# Nanobody substitutions against a Flavobacterium sensor histidine kinase

The nanobody covered a surface of β-strands and adjoining loops on a sensor histidine kinase from Flavobacterium. This patch was largely polar, with a few hydrophobic and aromatic side chains. All structures and effects described here came from computation, and none was checked by experiment.

Target sequence, possibly a single domain of the kinase: NSRKIAHGLLPPVLDKFGLHAGVEELCLEFNSSKLMSVNYENHVSFDILDNDRHLHVFRILQELMNNSLRHGKATVISILFENDKDGKICYYSDNGIGFDLTKYKNQKGLGMKNIESRVAFLKGTIAMNSSINNGISVVFNF

Starting nanobody: QVQLQESGGGLVQPGGSLRLSCAASGTILRYTLTGWYRQAPGKERELVASIASNGIINYAESVEGRFTISRDNVKNTLYLQMNSLKPEDTAMYYCRDINRNSWGQGTQVTVSS

This is the structural model for those sequences.
Amino acid sequence: NSRKIAHGLLPPVLDKFGLHAGVEELCLEFNSSKLMSVNYENHVSFDILDNDRHLHVFRILQELMNNSLRHGKATVISILFENDKDGKICYYSDNGIGFDLTKYKNQKGLGMKNIESRVAFLKGTIAMNSSINNGISVVFNF
Amino acid sequence: QVQLQESGGGLVQPGGSLRLSCAASGTILRYTLTGWYRQAPGKERELVASIASNGIINYAESVEGRFTISRDNVKNTLYLQMNSLKPEDTAMYYCRDINRNSWGQGTQVTVSS
Repeated sequence: NSRKIAHGLLPPVLDKFGLHAGVEELCLEFNSSKLMSVNYENHVSFDILDNDRHLHVFRILQELMNNSLRHGKATVISILFENDKDGKICYYSDNGIGFDLTKYKNQKGLGMKNIESRVAFLKGTIAMNSSINNGISVVFNF
Repeated sequence: QVQLQESGGGLVQPGGSLRLSCAASGTILRYTLTGWYRQAPGKERELVASIASNGIINYAESVEGRFTISRDNVKNTLYLQMNSLKPEDTAMYYCRDINRNSWGQGTQVTVSS
């Protein structure tokens, strides 16, 4: 399975065509399940020369989407890329069951720690909001 | 900075209709996942309807067939047409930019005979 084999390597579509195309393919894969709808909007031009950094963004989205599917019972995922004054910003949201953010630190799984590490590598910051029945909203810059 | 201003709430008899509006600034609703939420007294806030940038709409089961969400991209305004209103629809209704987790102040809808 190319997905499993490529976890530590650049996905072929990302490597060849850049982050936008890679995210489009990822969204199509999740949409094909018919369990949820993924809406993707991109207002950023991604330089293919930055693909090493863009792999981290791809992996962040992949982990967030898996969390929405496995744990969130979400029917809608929204991914939005925009330019910011000092770089690029990603908004990730779902409409799932959410969680109690006040208890988040005690239940943070390895996946969320990996997300935070990737954002730190990108020299960005990440903010997350969630409450019961209000889904999850994540914003990070890179 | 995102600002969301709801209007159109009020008191209405069962079976009646109301149209809620949410004027947005600091965000472009056409490109965002936006929606209406409501909170009845003593209950948790819940999603009523959402509309994504590609036009995909989701409704809570309790309102499907009675409520219609729509977006005017020129006026940058989100609407909720509420028909066949029931007492259980009584709640404070909030507009939300779900991507940015920004909420309006809410508009009260009261359905009472």

Numbering ran sequentially along each chain, without an antibody numbering scheme. Each design was made from, and compared with, the running best, initially the starting nanobody.

## 1. S53V in CDR2

With S53V, predicted binding was much weaker. The serine had hydrogen-bonded to target N39 and E41, and the variant could not be placed reliably. Valine has no hydroxyl and adds branched bulk, either of which may have suited this polar spot poorly.

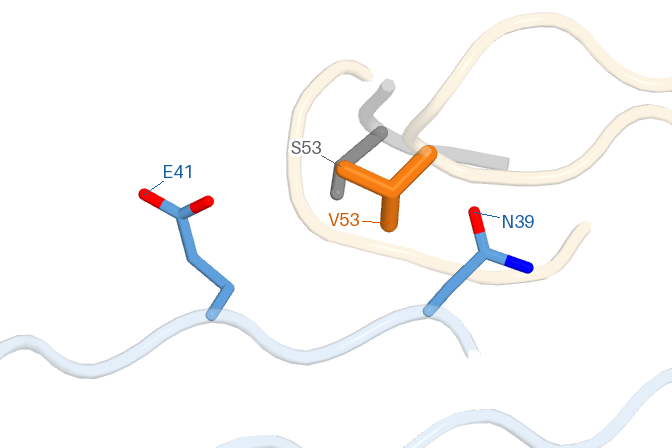
S53V beside target N39 and E41, with the old side chain gray, the new one orange and target residues blue. Only one of the repeated predictions is pictured each time, with dashes for its possible hydrogen bonds; the description keeps to bonds found in a majority of the models.

## 2. L33T in CDR1

L33T had a strongly negative predicted effect. Leucine had rested against target V76 and S78, whereas threonine gave no dependable binding geometry. The shorter, more polar side chain probably failed to cover the hydrophobic V76.

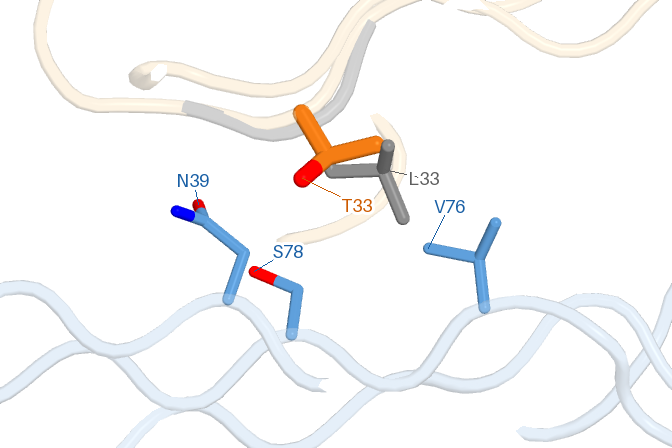
L33T laid onto the earlier design's pose, with target N39, V76 and S78.

## 3. N99H in CDR3

Predicted binding was essentially unchanged by N99H. Histidine kept asparagine's hydrogen bonds to target S78 and S93 and its contact with Y91, while also reaching L80 and Y92. Elsewhere, hydrogen bonds from binder S53, R96 and I98 to target E41, N134 and S93, respectively, disappeared, perhaps cancelling the gain. N99 was retained.

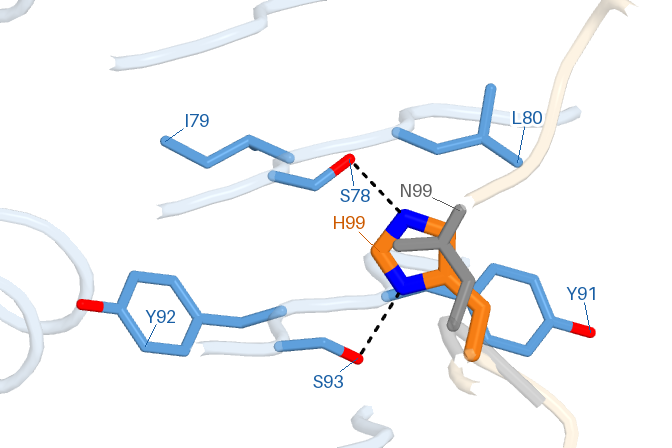
N99H among target S78, L80, Y91, Y92 and S93.

## 4. I56T in CDR2

I56T improved predicted binding and became the running best. Isoleucine had lain against target S37, which threonine only grazed. The contacts did not explain the gain, though a smaller, polar residue may have been more comfortable beside a serine.

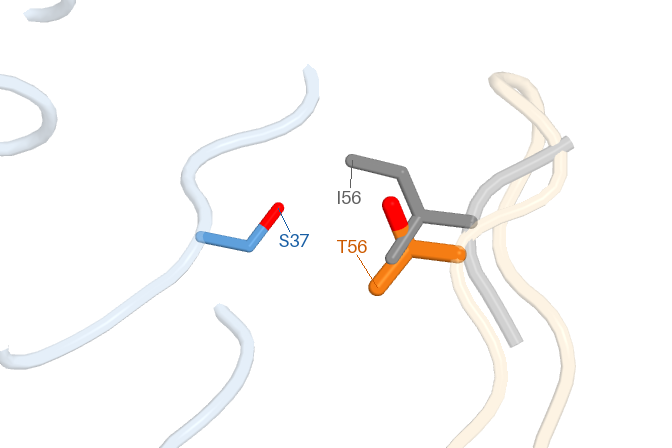
I56T next to target S37.

## 5. N101S in CDR3

N101S left computed binding about level and was not kept. Both residues leaned against target N129, suggesting that either small polar side chain could supply this contact.

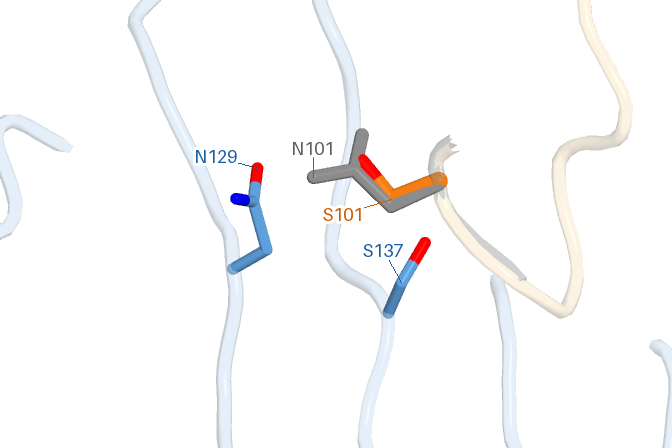
N101S with target N129 and S137.

## 6. R100G in CDR3

Computed binding went down sharply with R100G. Arginine had formed a salt bridge with target E82 and lain against Y91, and without it no convincing complex emerged. Glycine removes both the positive charge and the long side chain, and may also loosen the loop, so these causes could not be separated.

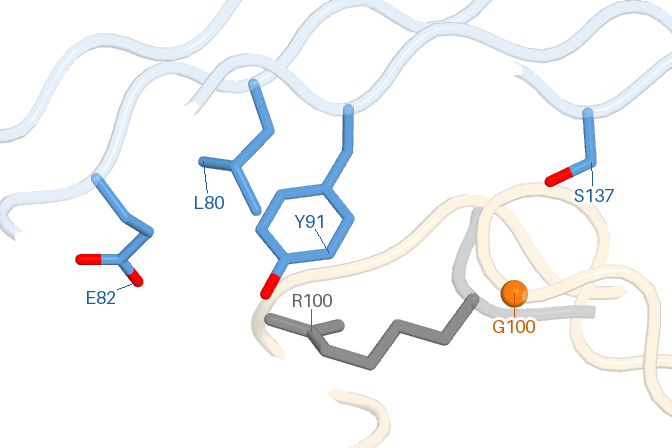
R100G near target L80, E82, Y91 and S137.

## 7. I98F in CDR3

The predicted effect of I98F was positive, and it joined I56T in the running best. Isoleucine's backbone had hydrogen-bonded to target S93 and S137. Phenylalanine kept the S137 bond, gave up the S93 bond and gained contact with N95. Its broad ring, which can lie against an amide side chain, plausibly more than repaid the loss.

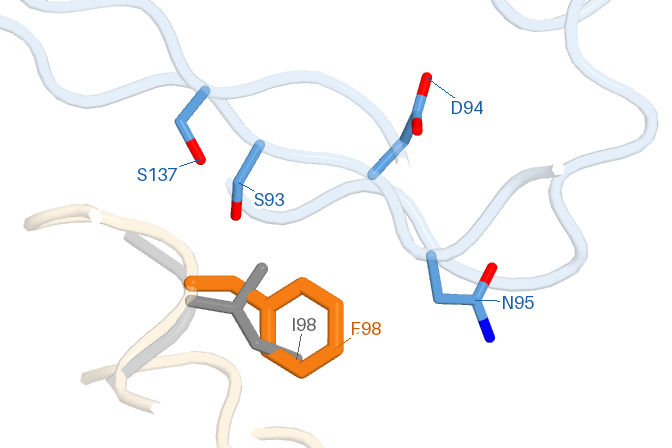
I98F beside target S93, D94, N95 and S137.

## 8. F98D in CDR3

F98D was expected to reduce affinity severely. Phenylalanine had touched target N95 and bonded to S137 through its backbone, but the aspartate variant had no trustworthy placement. Losing the ring while bringing a negative charge into the interface, near target D94, was a likely cause.

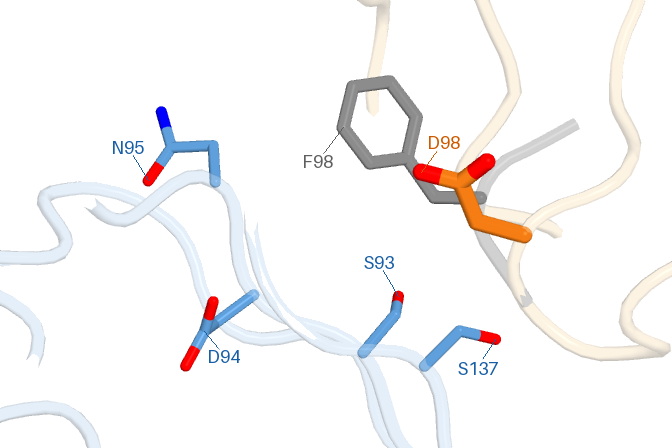
F98D with target S93, D94, N95 and S137.

## 9. N54D in CDR2

N54D made little difference to predicted binding, so asparagine stayed. Aspartate remained against target N39 and preserved the backbone hydrogen bond to it, but lost the side-chain one. A new bond from the backbone of binder S53 to N39 may have compensated.

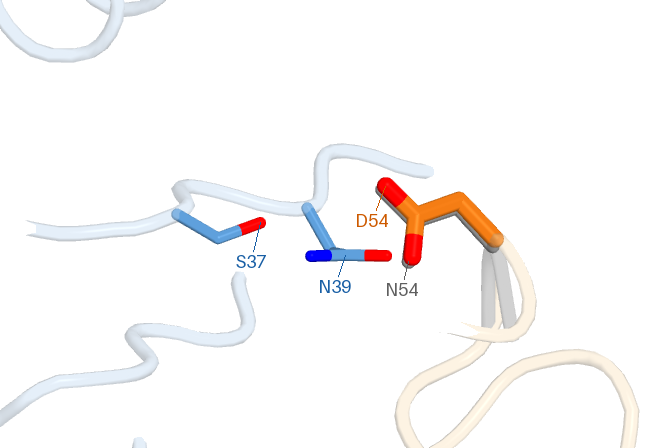
N54D near target S37 and N39.

## 10. N54T in CDR2

For N54T, predicted binding was weaker. Threonine still touched target N39 and hydrogen-bonded to it through its side chain, but the backbone bond was gone, and a new bond from binder E44 to target N133 did not make up for it. Asparagine and aspartate had both kept the backbone bond, suggesting that β-branched threonine disturbed the loop's shape.

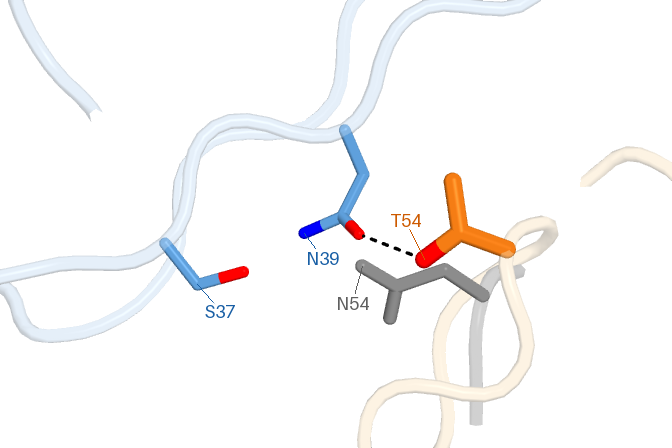
N54T alongside target S37 and N39.

## 11. S50E in CDR2

Computed binding held roughly steady with S50E, which was not carried forward. Serine had scarcely reached target N95, while glutamate lay against it and formed a hydrogen bond. Binder N54 also gained a bond to target S37. The cost of drawing a charged group out of water may have offset these additions.

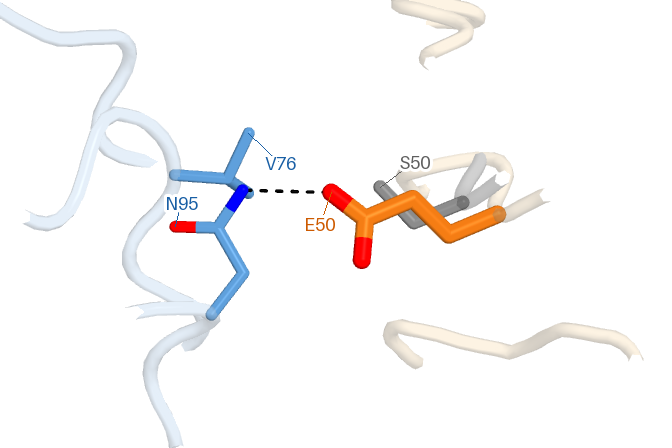
S50E with target V76 and N95.

## 12. A52L in CDR2

A52L greatly reduced predicted binding. Alanine had sat against target N39, and leucine extended this contact to S37 and V76. Binder S53 regained a hydrogen bond to target E41, but binder N54 lost its backbone bond to N39. The extra bulk probably shifted CDR2 out of its close fit.

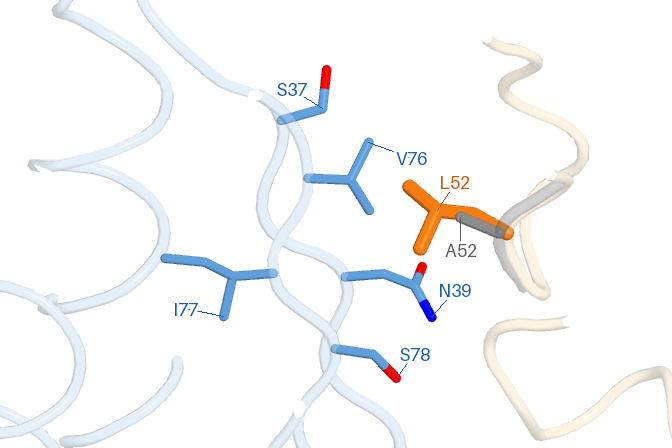
A52L among target S37, N39, V76 and S78.

## 13. N99K in CDR3

The predicted effect of N99K was large and negative. Asparagine had bonded to target S78 and S93 and touched Y91, whereas lysine yielded no credible complex. Since histidine had been tolerated, the site seemed to accept compact hydrogen-bonding groups but not a long, flexible, positively charged chain.

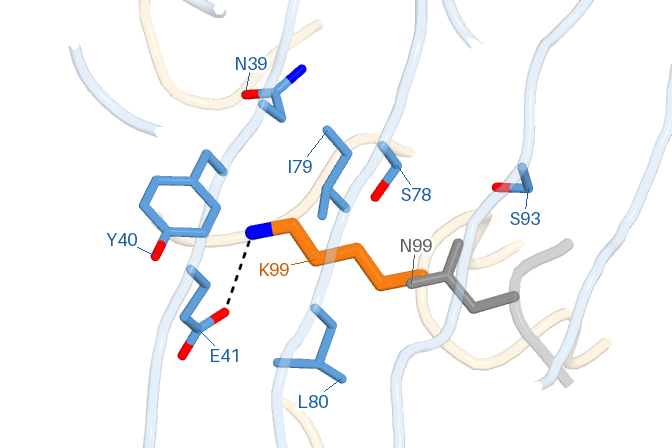
N99K near target N39, E41, S78, L80 and S93.

## 14. F98T in CDR3

Computed binding went down with F98T. Threonine kept the backbone bond to target S137 but touched S93 instead of N95. Binder N54 gained a hydrogen bond to target S37, and binder N99 gained bonds to S137 and the S78 backbone, while binder R96 lost its bond to S137. Together with the isoleucine and aspartate results, this suggested that a large nonpolar surface reaching N95 mattered more than added polar contacts.

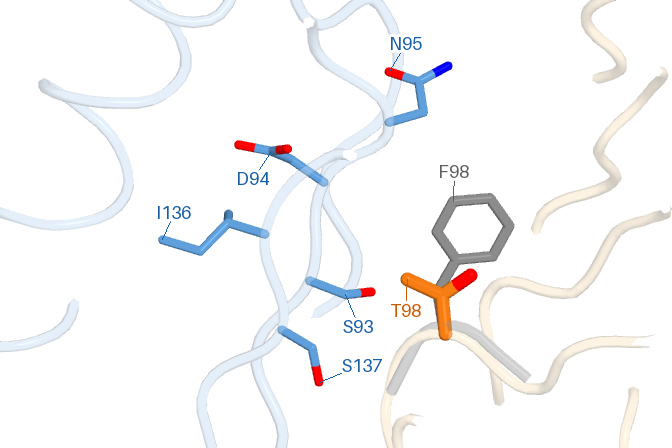
F98T beside target S93, D94, N95 and S137.

## 15. T32S in CDR1

With T32S, predicted binding was about the same, and threonine was retained. Both residues only brushed target S78, so the methyl group apparently contributed little.

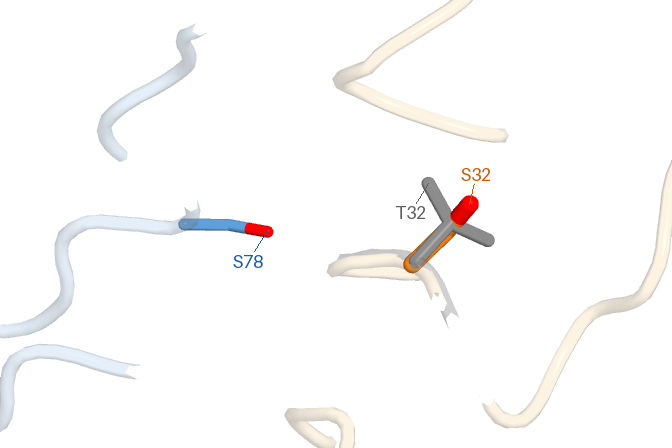
T32S next to target S78.

## 16. Y31N in CDR1

Y31N was expected to reduce affinity. Tyrosine had spanned target E41 and H43, but asparagine touched only H43. The smaller side chain probably could not replace the coverage of the aromatic ring.

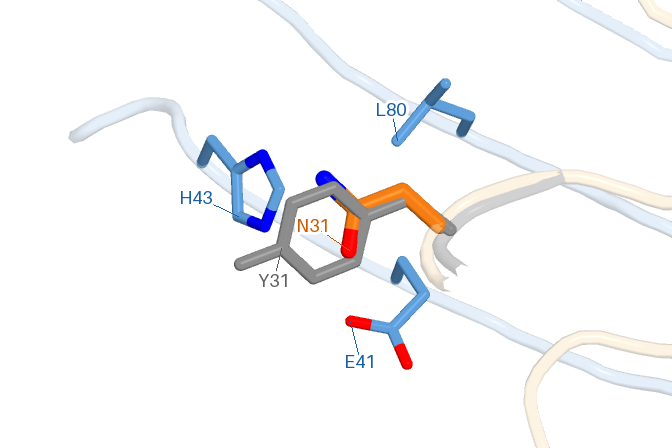
Y31N with target E41, H43 and L80.

## The final design

The best design overall carried I56T and I98F. Its predicted binding was much stronger than that of the starting nanobody, although the modelled interface was only moderately certain.

Final sequence: QVQLQESGGGLVQPGGSLRLSCAASGTILRYTLTGWYRQAPGKERELVASIASNGTINYAESVEGRFTISRDNVKNTLYLQMNSLKPEDTAMYYCRDFNRNSWGQGTQVTVSS

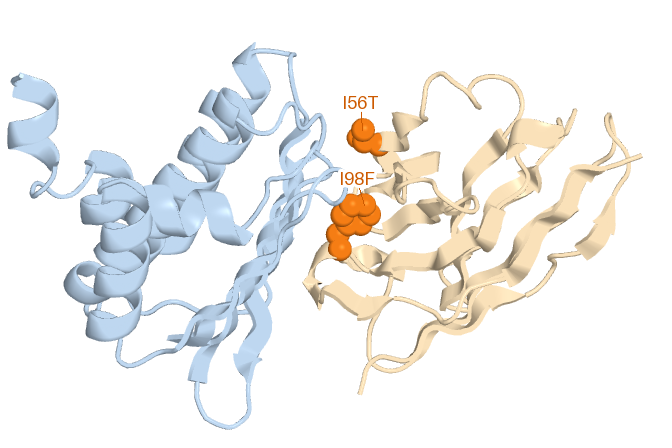
The whole final complex, with the target pale blue, the binder pale orange and the side chains that differ from the start as orange spheres.

## What this target wants from a binder

In CDR3, the predictions favored phenylalanine at 98 against target N95, a compact hydrogen-bonding residue at 99 (asparagine or histidine) for S78 and S93, and arginine at 100 for E82 and Y91. Binder R96 and framework W103 also contacted target N134, but neither was varied.

In CDR1, they favored aromatic Y31 across target E41 and H43, and hydrophobic L33 over V76. In CDR2, they favored small residues around target N39: alanine at 52, serine at 53, and asparagine or aspartate at 54. The preference for S53 remained partly unexplained, since its hydrogen bonds did not persist in the final model. Threonine was preferred to isoleucine at 56, while positions 32, 50 and 101 tolerated the alternatives tried.

The predictions argued against added bulk at 52, β-branched residues at 53 or 54, small polar replacements at 31, 33 or 98, lysine at 99 and glycine at 100. Extra contacts alone were a poor guide, as several designs gained them with no rise in predicted affinity.